# Nanobody Designs Against a DUF1844 Domain-Containing Protein

The target is a DUF1844 domain-containing protein from Deinococcus: MPNADFVGLVQSLLSTAEGAMGEFSPVHHRVQNDGLARDRAKKTVESSLRLLIMLQEKTRGNLDFTESDILSSAIQVVRDYHHQFEA

The starting design is a nanobody, numbered like the target in simple sequence order: EVQLQASGGGFVQPGGSLRLSCAASGYTYGIFYVGWFRQAPGKEREFVSAITTYLPPKTYYADSVKGRFTISRDNSKNTVYLQMNSLRAEDTATYYCAPVQRTFGGFRVSNPDYWGQGTQVTVSS

The two are predicted to dock like this:
Amino acid sequence: MPNADFVGLVQSLLSTAEGAMGEFSPVHHRVQNDGLARDRAKKTVESSLRLLIMLQEKTRGNLDFTESDILSSAIQVVRDYHHQFEA
Amino acid sequence: EVQLQASGGGFVQPGGSLRLSCAASGYTYGIFYVGWFRQAPGKEREFVSAITTYLPPKTYYADSVKGRFTISRDNSKNTVYLQMNSLRAEDTATYYCAPVQRTFGGFRVSNPDYWGQGTQVTVSS
């Protein structure tokens, strides 16, 4: 069984990055291409990614398979979010 | 690799209701979103709805189904549901569920080779 607090922390960081992505979704018909709002959203995604990578480094050798997979999958998702900001 | 299987389709009259199920088999911990798509004959597959697998759940709907369809998840059964109310003829399609990822434009299937069997919904008088 993965540690529930660890899973919750990873999911919280992912949820924060996902929230930043929602600010520019055409589905919501919000103002697009506001340079300040875009920059703030990108920095939020970068912060979540940095924290997830820090968790991976600090937990090296101490995660079970499921915990490791959840964390690496979250990192991959947030990296994809970050990539979507690069033109 | 996870398998997501859609079921619960059928024949209904306009105004009727159906509940679709998307049951996961296999390992699911790395899946953060599950989405529903549909495809009518001769048309492109289109996004219907999505839900996060983590709590508190976030839900997303295409404009064409908003207010009529409700997506939900039962974590104890590892199953996502799509409650479809006030069905219309244009809802007729094969419905598929799959793991998805968020994009600026909405959602995309995490693995494009991963479409399983769908479940047919036919709305006709």
């Amino acid at each position: 069984m993965p540690n529930a607090d660890f899973v919750g922390l990873v999911q919280s960081l992912l949820s924060t990055a996902e929230g930043a992505m929602g600010e520019f979704s055409p589905v919501h018909h919000r103002v697009q291409n506001d340079g300040l709002a875009r920059d703030r959203a990108k920095k939020t995604v970068e912060s979540s990614l940095r924290l997830l990578i820090m968790l991976q480094e600090k937990t090296r050798g101490n995660l079970d398979f499921t915990e490791s997979d959840i964390l690496s999958s979250a990192i991959q998702v947030v990296r994809d979010y970050h990539h979507q900001f690069e033109a | 690799e996870v398998q997501l299987q859609a079921s619960g389709g059928g024949f209904v009259q306009p105004g009727g209701s159906l509940r679709l199920s998307c049951a996961a088999s296999g390992y699911t911990y790395g899946i953060f979103y599950v989405g529903w798509f549909r495809q009518a004959p001769g048309k492109e597959r289109e996004f219907v709805s999505a839900i996060t697998t983590y709590l508190p759940p976030k839900t997303y709907y295409a404009d064409s189904v908003k207010g009529r369809f409700t997506i939900s998840r039962d974590n104890s059964k590892n199953t996502v549901y799509l409650q479809m109310n006030s069905l219309r003829a244009e809802d007729t399609a094969t419905y598929y569920c799959a793991p998805v990822q968020r994009t600026f434009g909405g959602f995309r299937v995490s693995n494009p080779d991963y479409w399983g069997q769908g479940t047919q919904v036919t709305v006709s008088s």

The structures and effects described here are computed by a structural model, not measured; they are likely but unverified.

## 1. Y29R

This substitution replaces Tyr29, in CDR1 of the binder, with arginine. In the starting design, the first incumbent, the tyrosine ring rests against Pro2, Thr66 and Ile70 of the target.

The modelled interaction gets weaker, and the incumbent stays. The model cannot place Arg29 with confidence, so the tyrosine's contacts have no clear replacement. A likely reason is that a charged side chain gains little beside proline and isoleucine.

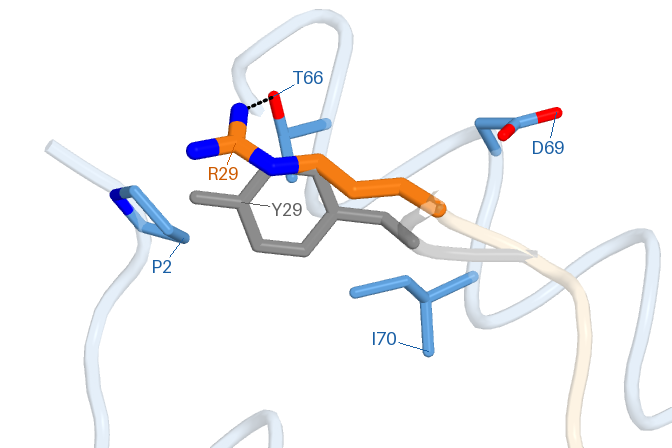
Close-up of Y29R, with the old side chain in gray, the new one in orange and the target's Pro2, Thr66, Asp69 and Ile70 in blue. Throughout, dashed lines are the polar contacts of just the one model drawn; the text follows the consensus of the predictions, so the two can differ.

## 2. Y29R and F104K

Here Y29R returns together with F104K in CDR3. Tyr29 makes the contacts just described. Phe104 packs against the target's Met21, Phe24, Gln84 and Phe85, while its backbone hydrogen-bonds to Ser25 and Gln84.

This design underperforms the incumbent in silico, so neither substitution is kept. Neither new side chain settles into a confident position. Lysine probably suits the greasy surface around Met21 and Phe85 poorly, but Y29R is also unfavorable by itself, so the share due to F104K stays unknown.

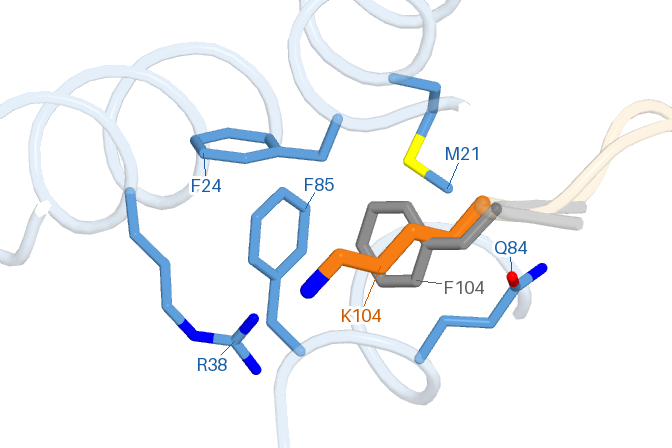
Close-up of F104K, laid onto the earlier design's pose, near the target's Met21, Phe24, Arg38, Gln84 and Phe85.

## 3. K58F

Lys58 lies in CDR2 of the binder and forms a salt bridge with the target's Glu18. The substitution gives up that charge pairing for a phenylalanine.

Predicted binding is improved, and K58F is carried forward. Phe58 packs against Ser15, Glu18 and Gly19 of the target. Elsewhere, the binder's Tyr33 gains a hydrogen bond to Glu18 and Thr52 packs on it, while the salt bridge from the binder's Arg108 to the target's Asp80 is lost. The broad aromatic ring probably makes up for the missing charge by covering more of the surface.

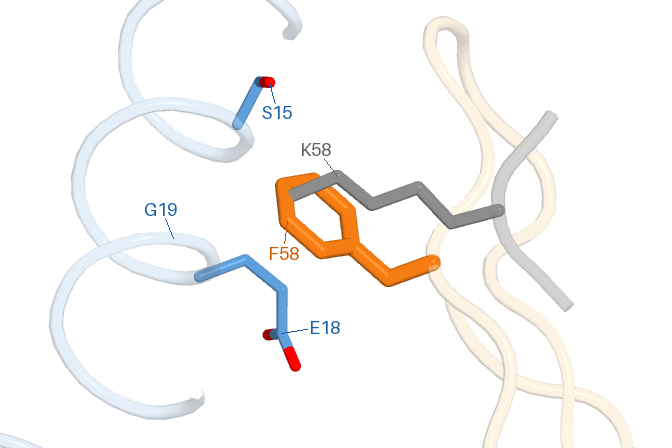
Close-up of K58F beside the target's Ser15, Glu18 and Gly19.

## 4. Y33I

Tyr33, in CDR1, hydrogen-bonds to the target's Glu18 and Tyr81 and also packs against Glu18. Isoleucine keeps some bulk but cannot form those side-chain hydrogen bonds.

The substitution is expected to enhance affinity, and the incumbent now carries Y33I alongside K58F. Yet Ile33 makes only slight contact with Glu18 and Tyr81. The listed contacts do not explain the gain.

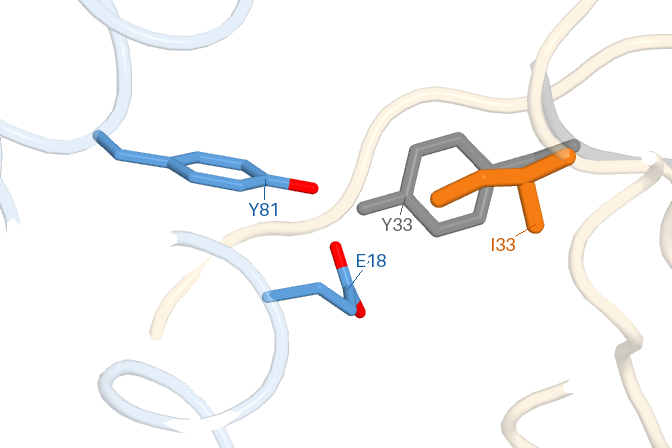
Close-up of Y33I near the target's Glu18 and Tyr81.

## 5. G105E

Gly105 sits in CDR3, where it only grazes the target's Pro26. Glutamate adds length and a negative charge at this spot.

Predicted binding is essentially unchanged, and the incumbent keeps its glycine. Glu105 finds no lasting contact with the target. The position appears to lie at the margin of the interface, which would fit the small effect.

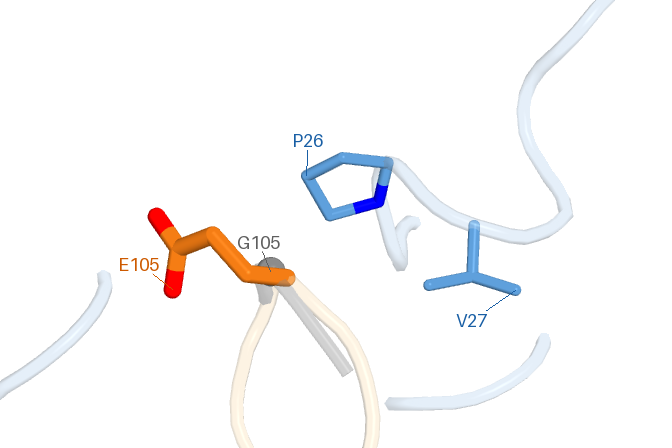
Close-up of G105E near the target's Pro26 and Val27.

## 6. R102N

Arg102, in CDR3, is busy in the incumbent. Its side chain forms a salt bridge with the target's Glu18, hydrogen-bonds to the backbone of Glu18 and Met21, and packs on Met21 and Tyr81. Its own backbone hydrogen-bonds to Gln84. Asparagine is shorter and uncharged.

The new design outperforms the incumbent in silico, so R102N joins the substitutions carried forward. Asn102 still hydrogen-bonds to Glu18, packs on Tyr81 and keeps the backbone bond to Gln84. Those retained contacts show how the change could be tolerated, but not why it is predicted to be better.

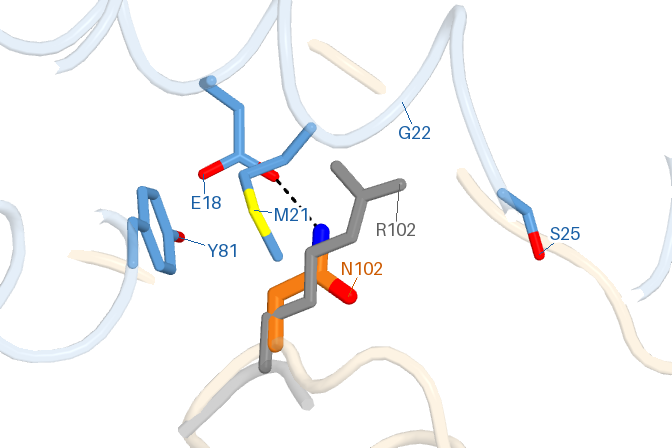
Close-up of R102N with the target's Glu18, Met21, Gly22, Ser25 and Tyr81.

## 7. Y29P and F104P

Two aromatic residues become proline here. Tyr29 of CDR1 packs on the target's Pro2, Thr66 and Ile70; Phe104 of CDR3 packs on Met21, Gln84 and Phe85, with a backbone hydrogen bond to Gln84.

Predicted binding is sharply reduced, and the incumbent is retained. Pro29 still rests on Thr66 and Ile70, but Pro104 keeps only packing on Gln84, losing the backbone bond. Proline offers neither an aromatic ring nor a backbone hydrogen-bond donor, a plausible cause of the loss. The design does not separate the two substitutions.

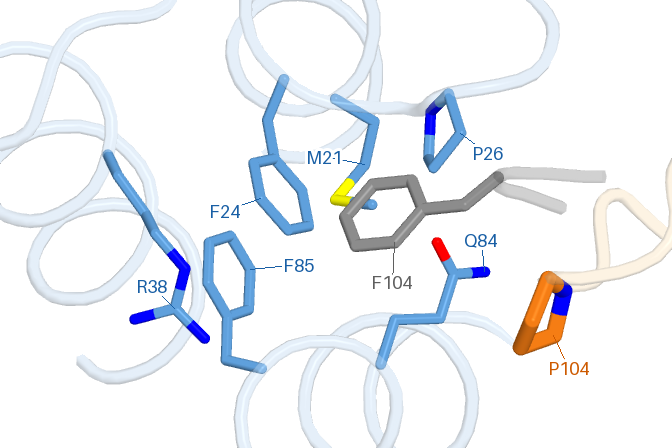
Close-up of F104P near the target's Met21, Phe24, Pro26, Arg38, Gln84 and Phe85.

## 8. T103S

Thr103 of CDR3 packs against the target's Gln84. Serine preserves the hydroxyl group but removes a methyl group.

This design scores level with the incumbent in the predictions, and threonine stays. Ser103 makes only light contact with Met21, Ser25, Pro26 and Gln84 of the target. The similar size and polarity of the two residues probably account for the small effect.

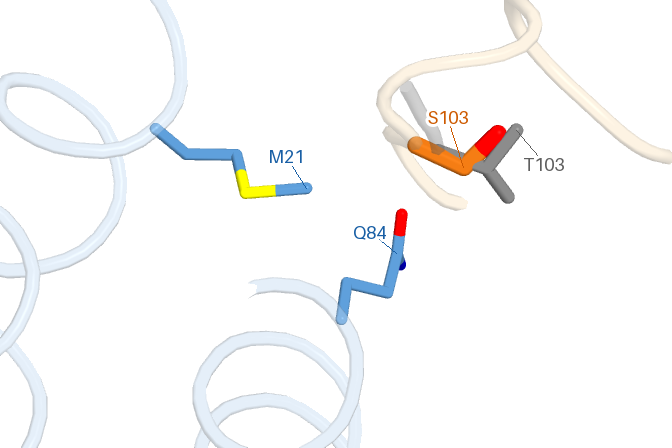
Close-up of T103S near the target's Met21 and Gln84.

## 9. F104Q

This substitution changes Phe104 alone. In the incumbent, its ring packs on the target's Met21, Gln84 and Phe85, and its backbone hydrogen-bonds to Gln84. Glutamine is polar and has no ring.

The substitution is expected to reduce affinity, and phenylalanine remains. Gln104 keeps both the packing and the backbone bond at Gln84, but its contacts with Met21 and Phe85 disappear. A polar side chain is probably a poor stand-in for an aromatic one against those hydrophobic residues.

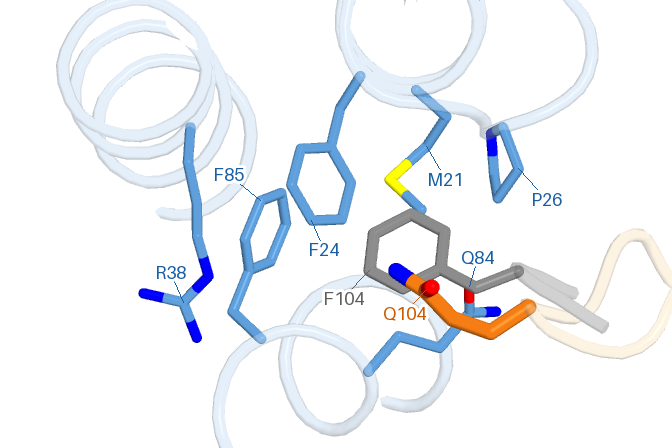
Close-up of F104Q near the target's Met21, Phe24, Pro26, Arg38, Gln84 and Phe85.

## 10. N102M

Asn102, carried in the incumbent's CDR3, hydrogen-bonds to the target's Glu18, packs on Tyr81 and makes a backbone hydrogen bond to Gln84. Methionine is larger and hydrophobic.

The modelled interaction gets weaker, so asparagine stays. Met102 packs on Met21 and Tyr81 and retains the backbone bond, but the hydrogen bond to Glu18 is gone. The binder's Thr52 and Phe58 also lose packing on Glu18, though its Tyr54 now reaches that residue. Methionine's inability to replace the polar contact with an acidic residue is a likely contributor.

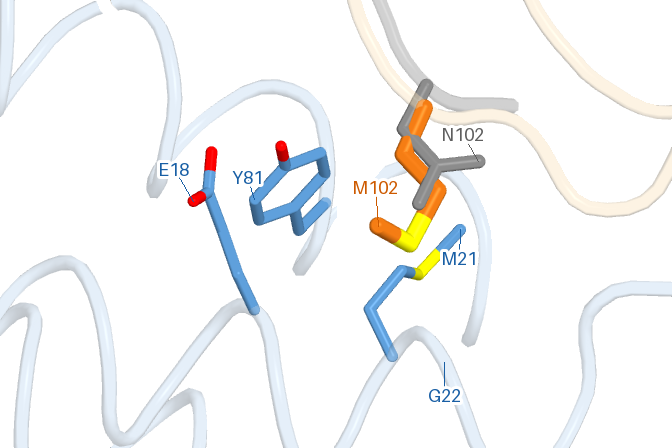
Close-up of N102M with the target's Glu18, Met21, Gly22 and Tyr81.

## 11. G30Y

Gly30, in CDR1, brushes the target's Ser73. Tyrosine introduces a large aromatic side chain there.

No meaningful change in affinity is predicted, and glycine is kept for now. Despite its size, Tyr30 makes only light contact with Asp69 and Ser73. The added bulk seems to find little surface to pack against.

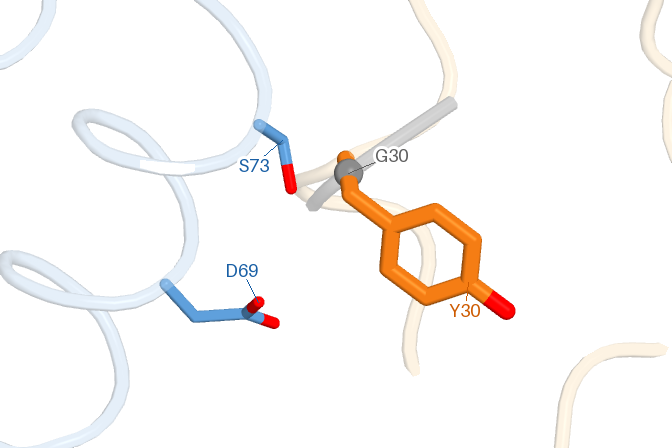
Close-up of G30Y near the target's Asp69 and Ser73.

## 12. Y29S

Tyr29 is again the residue replaced, with its ring packed on the target's Pro2, Thr66 and Ile70. Serine is much smaller but can hydrogen-bond.

Predicted binding is about the same, leaving the incumbent in place. Ser29 hydrogen-bonds to Asp69 and still packs on Ile70, while the binder's Phe32 gains packing on Ile70. The new polar contact may offset some of the lost aromatic surface.

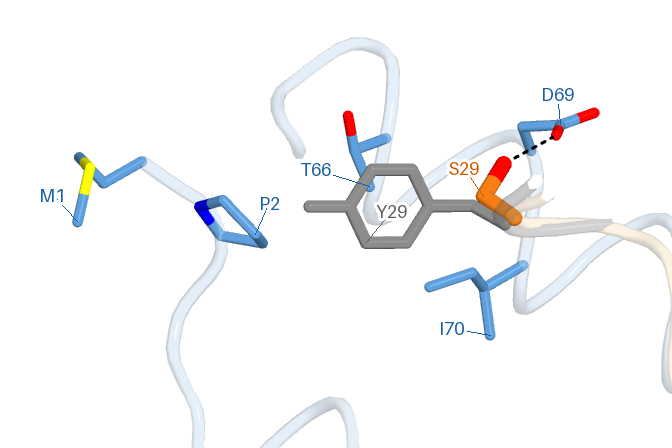
Close-up of Y29S with the target's Met1, Pro2, Thr66, Asp69 and Ile70.

## 13. G30T and T103S

This design pairs G30T in CDR1 with T103S in CDR3. Gly30 only brushes the target's Ser73; Thr103 packs on Gln84.

The pair outperforms the incumbent in silico, and both substitutions are carried forward. Thr30 packs on Asp69, Ile70 and Ser73, while Ser103 touches Met21 and Gln84 only lightly. T103S alone has little predicted effect, so the gain probably depends on G30T, whose compact side chain adds contact. G30T is not tested alone, however, and a joint effect remains possible.

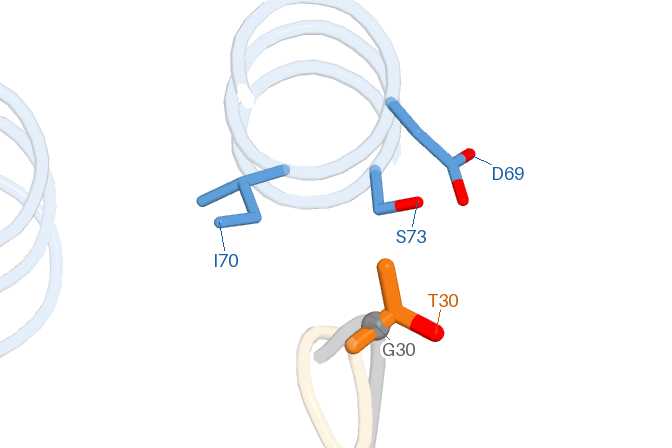
Close-up of G30T beside the target's Asp69, Ile70 and Ser73.

## 14. F58P

Phe58, the CDR2 residue brought in by K58F, packs on the target's Ser15, Glu18 and Gly19. Proline is smaller and lacks the aromatic ring.

Predicted binding is reduced, and the incumbent keeps phenylalanine. Pro58 has no steady contact with the target. The binder's Thr30 also loses packing on Ile70, and its Thr52 loses packing on Glu18. The missing aromatic surface is the probable cause.

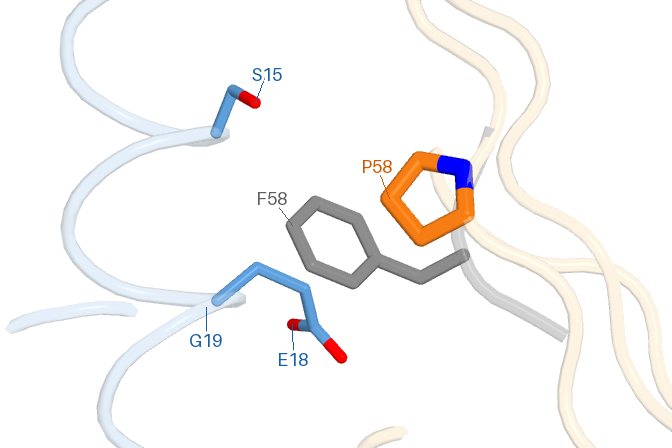
Close-up of F58P near the target's Ser15, Glu18 and Gly19.

## 15. F32L and Y54N

Phe32 of CDR1 packs on the target's Leu14, Ser73, Ala74 and Val77. Tyr54 of CDR2 packs on Gln11, Leu14 and Ser15. Leucine and asparagine replace them together.

This design falls far behind the incumbent in the predictions, and neither substitution is adopted. Leu32 retains only Leu14 and Val77, while Asn54 packs on and hydrogen-bonds to Ser15 but loses Gln11 and Leu14. Losing two aromatic rings over a partly hydrophobic surface likely hurts, though the individual contributions cannot be separated.

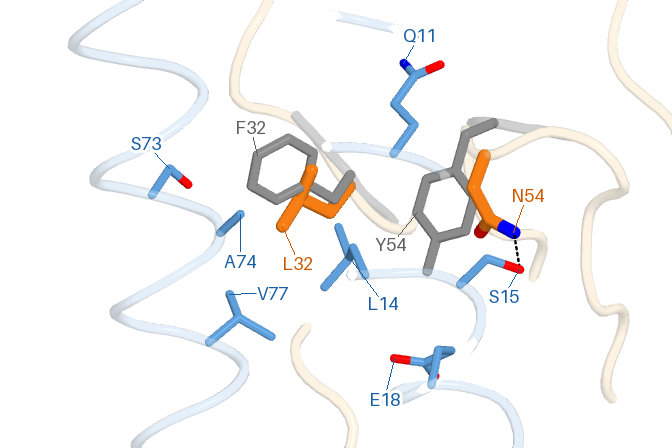
Close-up of F32L and Y54N with the target's Gln11, Leu14, Ser15, Glu18, Ser73, Ala74 and Val77.

## 16. T52V and S103L

Thr52 of CDR2 packs on the target's Glu18, and Ser103 of CDR3 lightly touches Met21 and Gln84. Both become hydrophobic, as valine and leucine.

The modelled interaction gets much weaker, and the incumbent stands. Val52 still packs on Glu18, and Leu103 gains packing on Gln84, but the salt bridge between the binder's Arg108 and the target's Asp80 is lost. That loss may contribute; the contacts do not fully explain so large a drop or assign it to either substitution.

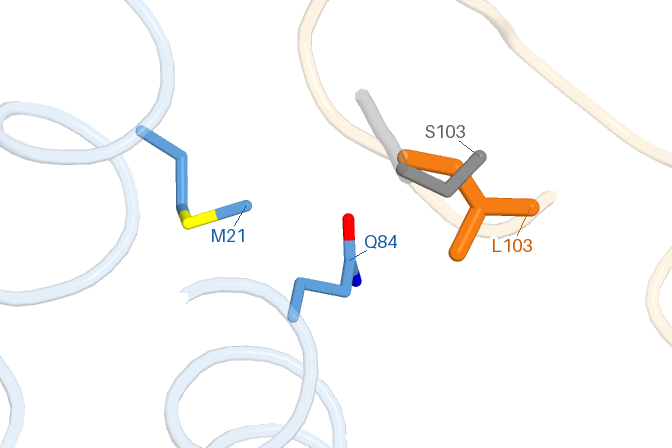
Close-up of S103L near the target's Met21 and Gln84.

## 17. Y29G

Tyr29 packs on the target's Pro2, Thr66 and Ile70. Glycine removes its side chain altogether.

The substitution is expected to reduce affinity, so tyrosine stays. Gly29 barely reaches Ile70, and the binder's Tyr27 loses its hydrogen bond to Asp69, although Ser103 gains one to Gln84. With no side chain, position 29 can supply neither the tyrosine's packing nor the polar contact modelled for serine.

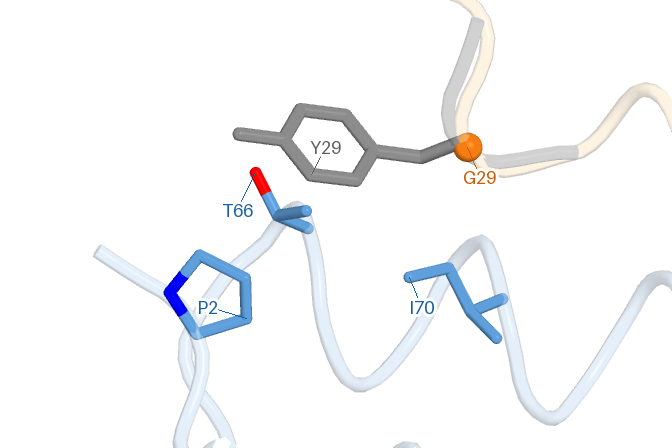
Close-up of Y29G near the target's Pro2, Thr66 and Ile70.

## The best design

The overall best is design 13, which combines K58F, Y33I, R102N, G30T and T103S. Its predicted binding is far better than that of the starting design.

The final sequence is: EVQLQASGGGFVQPGGSLRLSCAASGYTYTIFIVGWFRQAPGKEREFVSAITTYLPPFTYYADSVKGRFTISRDNSKNTVYLQMNSLRAEDTATYYCAPVQNSFGGFRVSNPDYWGQGTQVTVSS

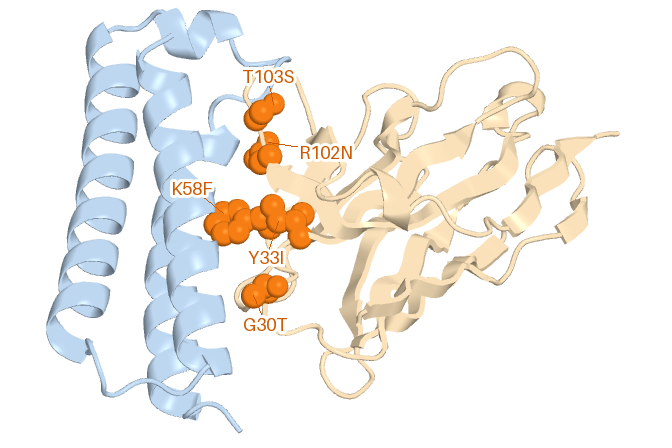
The whole final complex, with the target in pale blue, the binder in pale orange and the side chains that differ from the start as orange spheres.

## What this target wants from a binder

The predictions favor aromatic packing combined with polar contacts to the target's acidic residues. At binder position 104, phenylalanine suits the surface around Met21, Gln84 and Phe85; glutamine is weaker, while lysine and proline were tried only alongside changes at position 29. At position 58, phenylalanine is preferred to lysine or proline against Ser15, Glu18 and Gly19. Phe32 and Tyr54 cover the neighboring surface around Leu14 and are best kept, although only their joint replacement was tested.

Position 29 accepts tyrosine or serine, but arginine and glycine are unfavorable. At position 102, asparagine is favored over both arginine and methionine, so neither more charge nor more greasy bulk helps beside Glu18. Isoleucine is favored over tyrosine at position 33, for reasons the contacts leave open. Threonine at position 30 looks useful, but its benefit was seen only with T103S; tyrosine there adds little.

The binder's Tyr27, Tyr60, Gln101 and Arg108 supply modelled polar or charged contacts to the target's Asp69, Glu18 and Asp80. They were never varied, so keeping them is a cautious choice. The predictions advise against stripping aromatic side chains from positions 58 and 104, and against combining T52V with S103L.